# Editing an antibody Fv against a Lactuca helical protein

The target is a Lactuca protein, possibly a single domain of it, from the bifunctional inhibitor/plant lipid transfer protein/seed storage helical family. The binder is an antibody Fv with a heavy chain (HC) and a light chain (LC). All structures and outcomes here are computed predictions, and none has been measured in an experiment.

Target sequence: MNVPYVYGIAMILFGTLLLVKTQGGITSLYCDIEKLIPCLQYGDPAVRPPSRDSECCINIREQEPCLCMFWRDPEFQEEFDTPGALRVARFCRITLPNAAICG

Starting design: VH: QVQLVQSGSELKKPGASVKVSCKASGYTPRVQFYNWVRQAPGQGLEWMGWIVTGFDASTYAQGFTGRFVFSLDTSVSTAYLQISSLKAEDTAVYYCARIRRDDDSGSFLLLGMAVWGQGTTVTVSS VL: DIQMTQSPSTLSASVGDRVTITCRASQSVKSKVAWYQQKPGKAPKLLIYKASTLQSGVPSRFSGSGSGTEFTLTISSLQPDDFATYYCQQYYYFRATFGQGTKLEIK

Modelled complex:
Amino acid sequence: MNVPYVYGIAMILFGTLLLVKTQGGITSLYCDIEKLIPCLQYGDPAVRPPSRDSECCINIREQEPCLCMFWRDPEFQEEFDTPGALRVARFCRITLPNAAICG
Amino acid sequence: QVQLVQSGSELKKPGASVKVSCKASGYTPRVQFYNWVRQAPGQGLEWMGWIVTGFDASTYAQGFTGRFVFSLDTSVSTAYLQISSLKAEDTAVYYCARIRRDDDSGSFLLLGMAVWGQGTTVTVSS
Amino acid sequence: DIQMTQSPSTLSASVGDRVTITCRASQSVKSKVAWYQQKPGKAPKLLIYKASTLQSGVPSRFSGSGSGTEFTLTISSLQPDDFATYYCQQYYYFRATFGQGTKLEIK
């Protein structure tokens, strides 16, 4: 049994969808707060809201399963309760983390 | 060990354009914020905004959303500031600065500007 | 944008003095404040980030404190090399604003 194959199976069994590199293919679901960087520009109310095909919307939709993990970090928690975050959530059609959902 | 080397001083007439370069020597992380900072003669520091590598994203401070354009050429590790339709009030020293980063570990939360270019003086006079 | 107001604008002091520079934010910026030193004709130099963390290579006589809206930079025993202009900077929500600067002059 190859080591990459064993790791792939072990990651699935713990209820966290984490796709790891295996022999013959590379696919990874990876929680990465830096993927949200394109959304930072929309904190300015003078900036037009993000389109659904923008890098911001594409990336935050990909990261949506990770948002509670980010929210639990004190460094990021307040970022999810701002007018800019509400705009991004509305126009990208994602659900923002909050205490009711993640707490 | 990382240095930012900016292009030389520029003397321009009103209505012209200028493009200031900021070349990084040494390691550049895949994700790095390049800030632009203006300092008019005898005045304080004024943040103009940032552009980031690895994503299609930038932010301009209020007052810098028109004639000022940030761009990147990652193949030569260089950030650019272009100013069009130059005015006498654009006379200033322009700095580029990179945020503090030790590695790719999410340290972008630390937007302290640890590495600065030497500054480029742009003088606009008729 | 969040405004940063420094005080005093000019500070006269002698070598060996303890000096304190204050910066007030127009709204809470938590601990997202940096401090810079700038000498004439030179680029600014980062001293402090996260309100109180000393940047590598900065002498330990420099310290920062504060959170929310009130921040201080302290030089515990002023040295000749410390006569410069000092700037605070907030970076809350990944947008930045500098204070207007404090010129520290030899008395």

Numbering runs sequentially along each chain, not by an antibody scheme. Binder residues are marked HC or LC; all others belong to the target.

The starting design sits on a largely helical surface. HC F33, HC W50, HC V52, HC F55, HC F108 and LC F94 gather around the helix carrying target I33, I37, P38 and L40, while HC L109 reaches target E75 and F76. Salt bridges join HC R101 to target E34, LC K30 to E78, LC K32 to E79 and LC R95 to D44. Each step edits the best design so far and is compared with it.

## Step 1: HC V31A, HC F55Y, HC D104N

These edits come out far behind in the prediction and are dropped. HC V31 in CDR-H1 packs on target E34, HC F55 in CDR-H2 covers E34, K35, I37, P38 and E55, and HC D104 in CDR-H3 has no stable partner. Alanine offers less packing surface, tyrosine adds a hydroxyl and asparagine removes a charge. The variant cannot be placed reliably, so the cause is unclear.

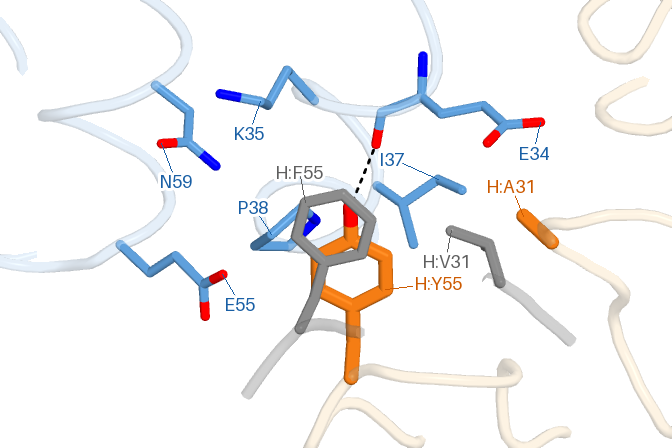
HC F55Y and HC V31A near target E34, K35, I37, P38 and E55, with old side chains gray, new ones orange and target residues blue. Dashes in these pictures mark polar contacts in a single prediction; the text counts only contacts that most of the models share.

## Step 2: HC F33I, HC W50V, HC F55K

The trio is predicted to be very harmful. HC F33 in CDR-H1 lies against target I37 and L40, and HC W50 in CDR-H2 also meets L40. Replacing both rings with smaller branched chains, while putting a charge at HC 55, probably strips this greasy patch of its cover. No dependable pose remains.

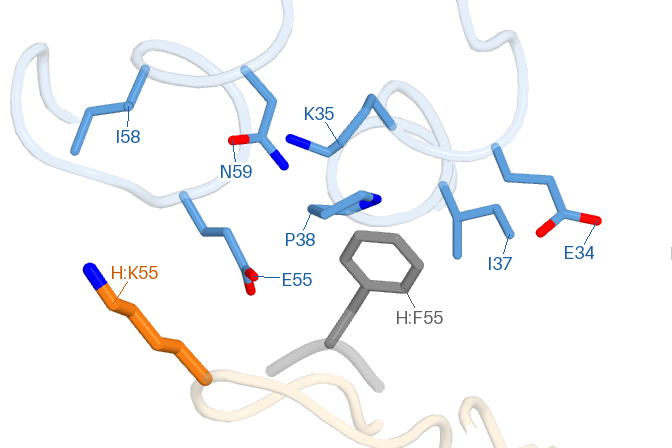
HC F55K laid onto the earlier pose, beside target E34, K35, I37, P38 and E55.

## Step 3: HC F33V, HC A57L, HC F108L

The prediction puts this variant far behind, with its placement uncertain. HC F108 in CDR-H3 originally rests on target I33, E34 and I37, so both lost rings are neighbours of I37. Smaller side chains may leave gaps there, while leucine may crowd the spot where HC A57 meets target P38.

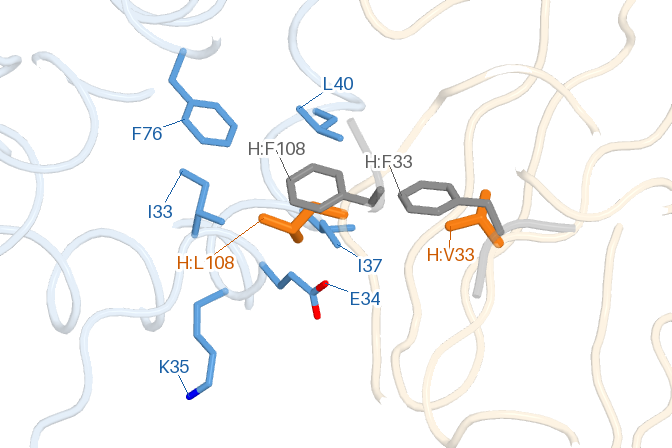
HC F108L and HC F33V laid onto the earlier pose, around target I33, E34, I37 and L40.

## Step 4: HC W50D, LC Y93F

Together these are predicted to do great harm, and no clear pose emerges. Aspartate replaces a broad ring against target L40 with a small charged group, a poor partner for leucine. LC Y93, which packs on target T82 from CDR-L3, loses only its hydroxyl. Chemistry makes the aspartate the likelier culprit, though the pair is tested together.

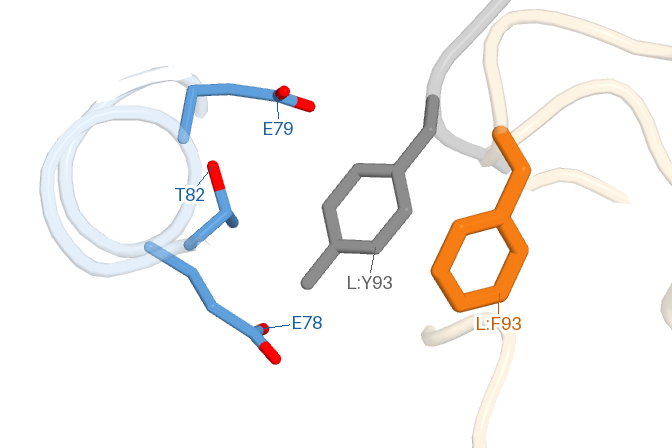
LC Y93F laid onto the earlier pose, near target E78, E79 and T82.

## Step 5: HC W50Y, HC L109G

This pair falls far behind in the prediction. Tyrosine keeps a smaller ring at the position facing target L40, and glycine removes the side chain that meets E75 and F76, possibly loosening CDR-H3 too. Either change could explain why the variant finds no convincing position.

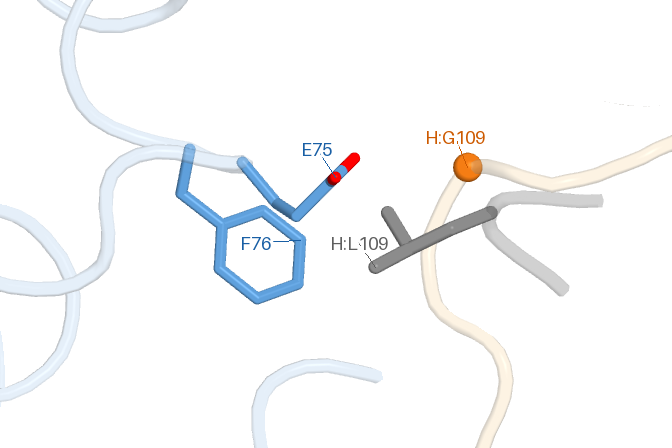
HC L109G laid onto the earlier pose, opposite target E75 and F76.

## Step 6: LC Y93T

On its own, this edit is predicted to be very harmful. The tyrosine packs on target T82, whereas with threonine the whole pose becomes uncertain. Threonine retains a hydroxyl but is short and branched, suggesting that the ring's size and reach are what matter here.

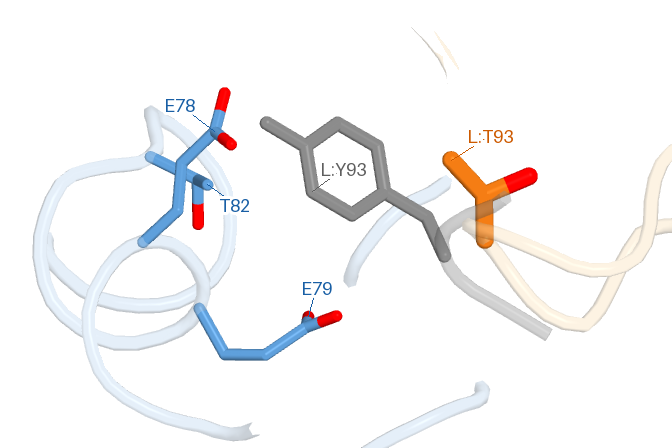
LC Y93T laid onto the earlier pose, near target E78, E79 and T82.

## Step 7: HC R30Y, HC G106I

The variant comes out behind in the prediction and is set aside. HC R30 grazes target D32 and E34, while its replacement holds no lasting contact. HC G106 only brushes E34, but isoleucine packs on I33, L40 and F76.

The pose shifts as well. HC F55 gains target L40 and Q41, and the HC D56 backbone hydrogen-bonds to Q41. Meanwhile HC V31 leaves E34, HC F33 leaves I37 and HC W50 leaves L40. The new hydrophobic packing apparently does not repay what is displaced.

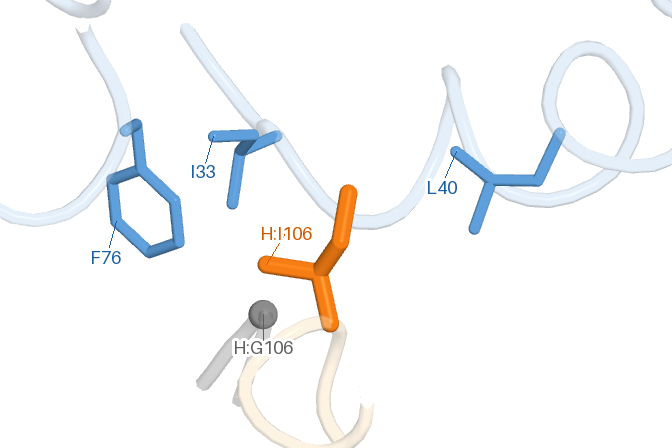
HC G106I beside target I33, L40 and F76, with the old binder laid onto the new pose.

## Step 8: HC F33M, LC Y93V, LC F94E

These edits are predicted to be severely harmful, leaving the binding mode unresolved. Flexible methionine replaces the ring over target I37 and L40, and valine shortens the side chain that meets T82. LC F94 in CDR-L3 packs on L40, where glutamate is likely a poor fit, especially with acidic target D44 nearby.

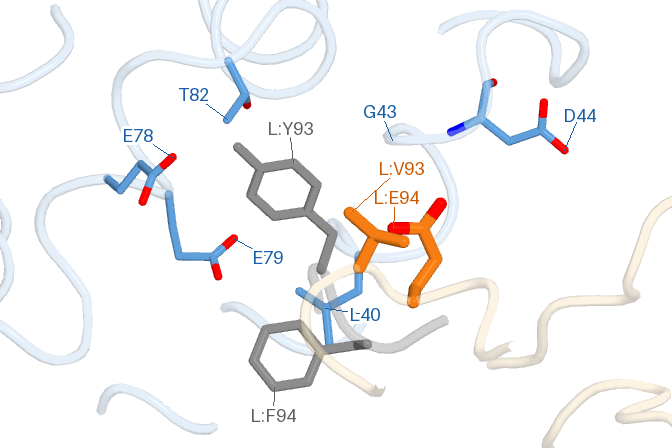
LC F94E and LC Y93V laid onto the earlier pose, near target L40, D44, E79 and T82.

## Step 9: HC W50Y, HC S58T, LC Y93K

This combination lands far behind in the prediction. The ring at target L40 shrinks, and HC S58, in glancing contact with Q41, gains a methyl. Lysine at LC 93 might seem suited to nearby target E78 and E79, but it gives up the ring against T82. No trustworthy pose shows any compensating salt bridge.

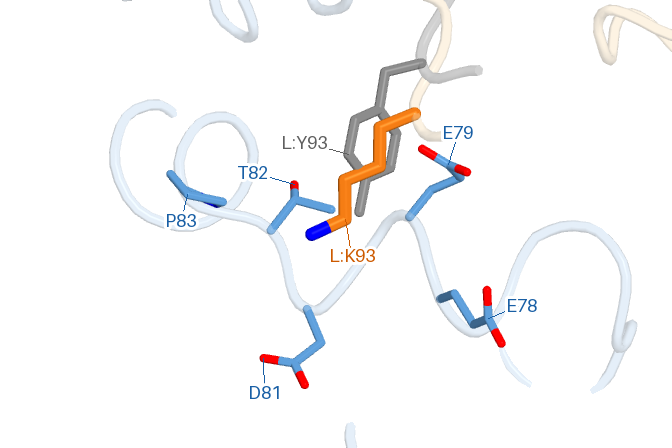
LC Y93K near target E78, E79, D81, T82 and P83.

## Step 10: HC F55M, LC F94Y

The predicted effect is strongly harmful, and the placement is unreliable. Methionine stays hydrophobic but lacks the flat face that HC F55 lays over target I37 and P38. Tyrosine at LC 94 brings a polar hydroxyl to a ring that packs on L40. Even these mild-looking changes are not tolerated together.

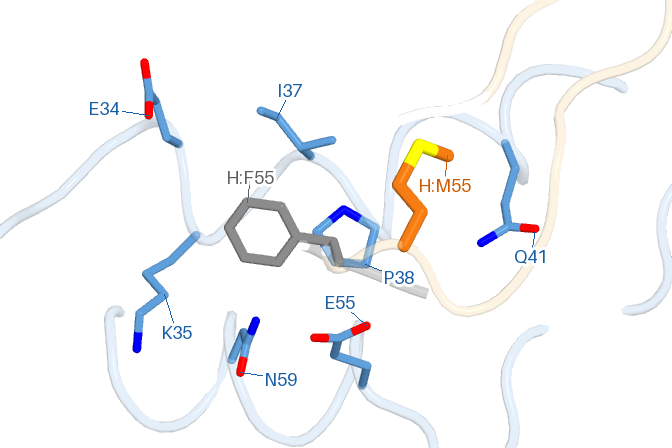
HC F55M laid onto the earlier pose, beside target E34, K35, I37, P38 and E55.

## Step 11: HC F55K, HC D56N

The design comes out far behind in the prediction, without a settled pose. HC D56 hydrogen-bonds to target E55 through its backbone, which asparagine could also do in principle. Lysine might pair with target E34 or E55, but it sacrifices aromatic packing on I37 and P38, plausibly the greater loss.

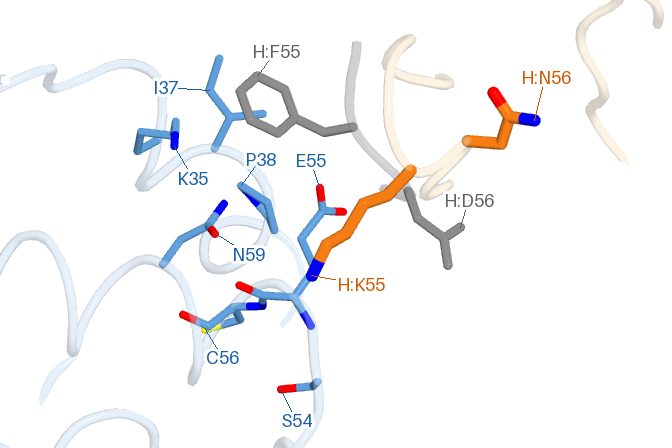
HC F55K and HC D56N laid onto the earlier pose, near target K35, I37, P38 and E55.

## Step 12: HC D56E, LC K32M, LC R95L

Great harm is predicted for this set. HC 56, whose backbone meets target E55, gets a longer acid. Methionine cannot keep the salt bridge from LC K32 in CDR-L1 to target E79, nor leucine the one from LC R95 in CDR-L3 to D44. Losing both positive charges against an acidic surface may be why no firm pose is found.

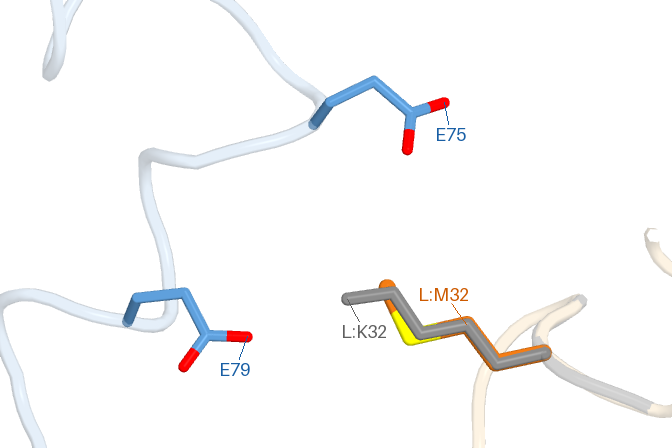
LC K32M laid onto the earlier pose, near target E75 and E79.

## Step 13: HC W50Y, HC F108L, LC Y93N

This variant trails far behind in the prediction and cannot be positioned with confidence. All three side chains shrink: HC 50 facing target L40, HC 108 facing I33, E34 and I37, and LC 93 facing T82. Lost packing is a reasonable guess. The starting design remains the best design so far.

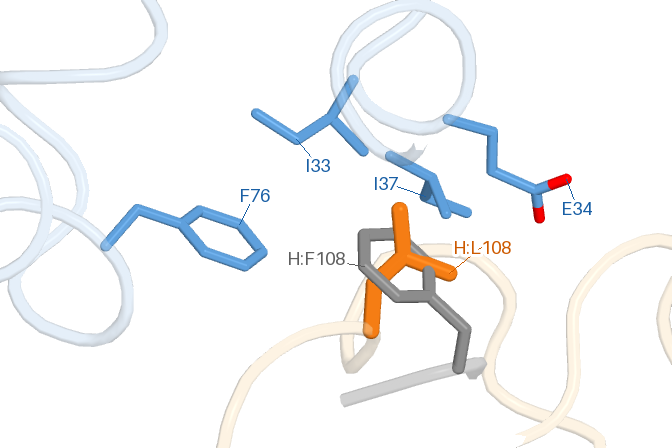
HC F108L beside target I33, E34, I37 and F76.

## Step 14: HC F55Y, LC K30Y

The pair comes out ahead in the prediction and is carried forward. HC Y55 keeps the packing on target E34, K35, I37 and P38, loses E55, and hydrogen-bonds to the E34 backbone. Unlike lysine or methionine, tyrosine preserves the ring, and its hydroxyl offers a polar anchor.

LC Y30 in CDR-L1 still packs on target E78 but gives up the salt bridge. Nearby, LC K32 gains a hydrogen bond to the E75 backbone, while LC Y92 gains one to the E78 backbone and packs on E79. Neither edit can be credited alone, but the result shows that HC F55Y, also present in step 1, can be accommodated.

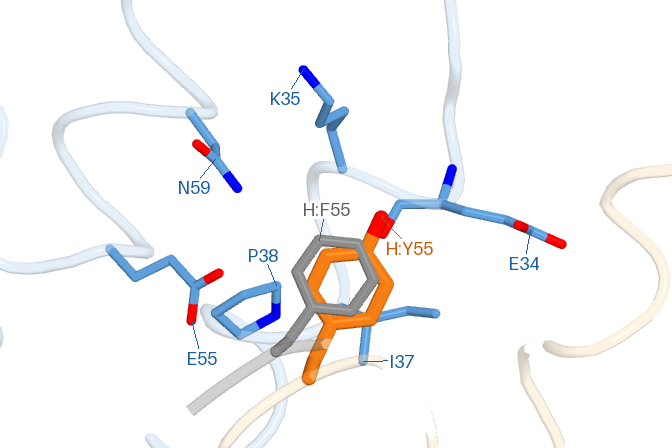
HC F55Y beside target E34, K35, I37, P38 and E55.

## Step 15: LC Y92V

This edit is predicted to be helpful and joins the best design so far. LC Y92 in CDR-L3 packs on target E78, E79 and T82 and hydrogen-bonds to the E78 backbone. Valine retains only T82.

The gains appear elsewhere. LC Y93 leaves target T82 and P83 and now packs on L40, G43, G84 and A85. It hydrogen-bonds to the C39 backbone and, through its own backbone, to E79. LC Y30 bonds to the D81 backbone, and the HC S58 backbone to Q41. The smaller side chain seemingly lets its neighbours settle into a better fit.

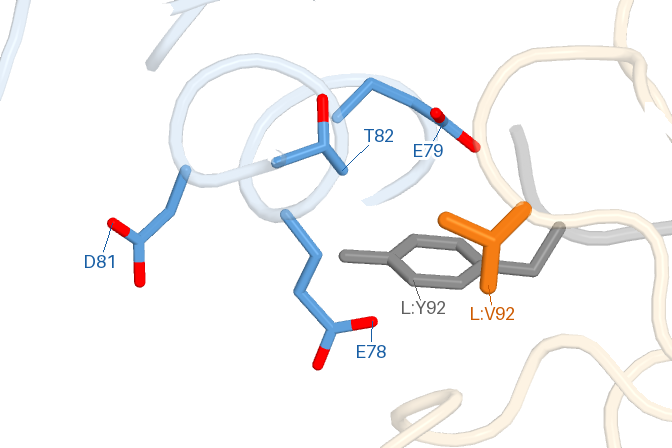
LC Y92V near target E78, E79, D81 and T82.

## Step 16: HC A57S, LC Y93I

These edits come out far behind in the prediction and are discarded. HC 57 stays marginal, skimming target I37 and Q41 instead of P38 and Q41. LC I93 packs only on T82, forfeiting the tyrosine's hydrogen bonds and its seat among L40, G43, G84 and A85. LC V92 also loses T82, and HC S58 its bond to Q41. As in step 6, a branched side chain seems unable to stand in for the ring.

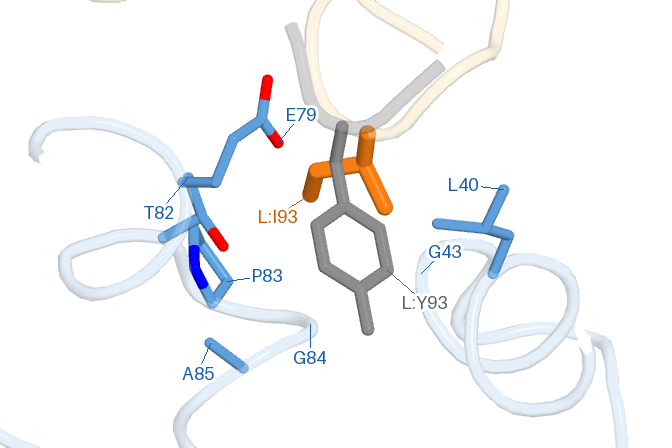
LC Y93I near target L40, G43, E79, T82, G84 and A85.

## Step 17: HC T59S, HC L110Y, LC Y93F

The three edits are predicted to be helpful together and are kept. LC F93 loses the hydrogen bond to the target C39 backbone but preserves the packing on L40, G43, G84 and A85 and its backbone bond to E79. The hydroxyl thus looks dispensable in this setting.

HC 59 in CDR-H2 goes from brushing target Q41 to brushing L40 and Q41, and HC 110 in CDR-H3 has no consistent contact before or after. The contacts do not explain the gain.

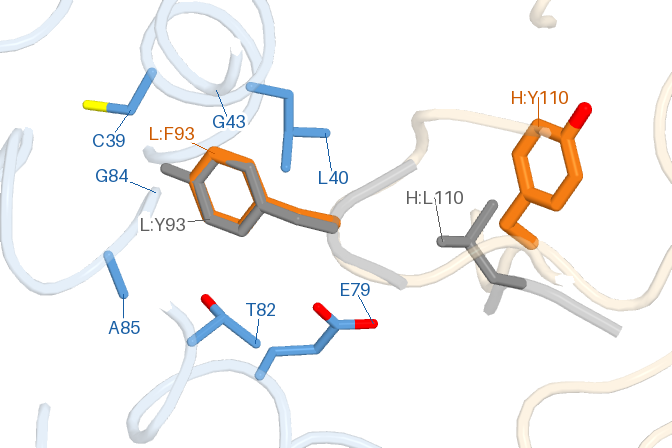
LC Y93F and HC L110Y, shown with target C39, L40, G43, E79, G84 and A85.

## The final design

The overall best is the design from step 17, carrying HC F55Y, T59S and L110Y with LC K30Y, Y92V and Y93F. It comes out far ahead of the start in the prediction, with a confidently modelled interface.

Final design: VH: QVQLVQSGSELKKPGASVKVSCKASGYTPRVQFYNWVRQAPGQGLEWMGWIVTGYDASSYAQGFTGRFVFSLDTSVSTAYLQISSLKAEDTAVYYCARIRRDDDSGSFLYLGMAVWGQGTTVTVSS VL: DIQMTQSPSTLSASVGDRVTITCRASQSVYSKVAWYQQKPGKAPKLLIYKASTLQSGVPSRFSGSGSGTEFTLTISSLQPDDFATYYCQQYVFFRATFGQGTKLEIK

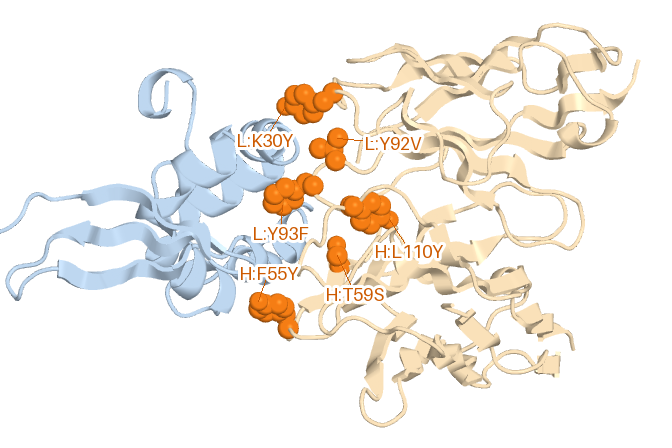
The whole final complex, with the target pale blue, the binder pale orange and side chains that differ from the start as orange spheres.

## What this target wants from a binder

The predictions favor aromatic cover over target I33, I37, P38 and L40, supplied by HC F33, HC W50, HC F108 and LC F94, with HC L109 against F76. At HC 55 they favor a ring, with tyrosine also able to bond to the target E34 backbone. Most evidence for these positions comes from combined edits, so it speaks more for the group than for any member.

The clearest single-edit lessons lie in CDR-L3: an aromatic residue at LC 93, and the smaller valine rather than tyrosine at LC 92. With that pairing, the ring reaches target L40, G43, G84 and A85.

Positive side chains suit the acidic rim. In the final model, HC R30 pairs with target E34, LC K32 with E79, LC K50 with E75 and LC R95 with D44. Not every salt bridge is needed, since tyrosine serves at LC 30.

The predictions disfavor shrinking the central rings, placing charges against the hydrophobic patch, removing the LC 32 and LC 95 charges together, and adding bulk that comes at the cost of established packing.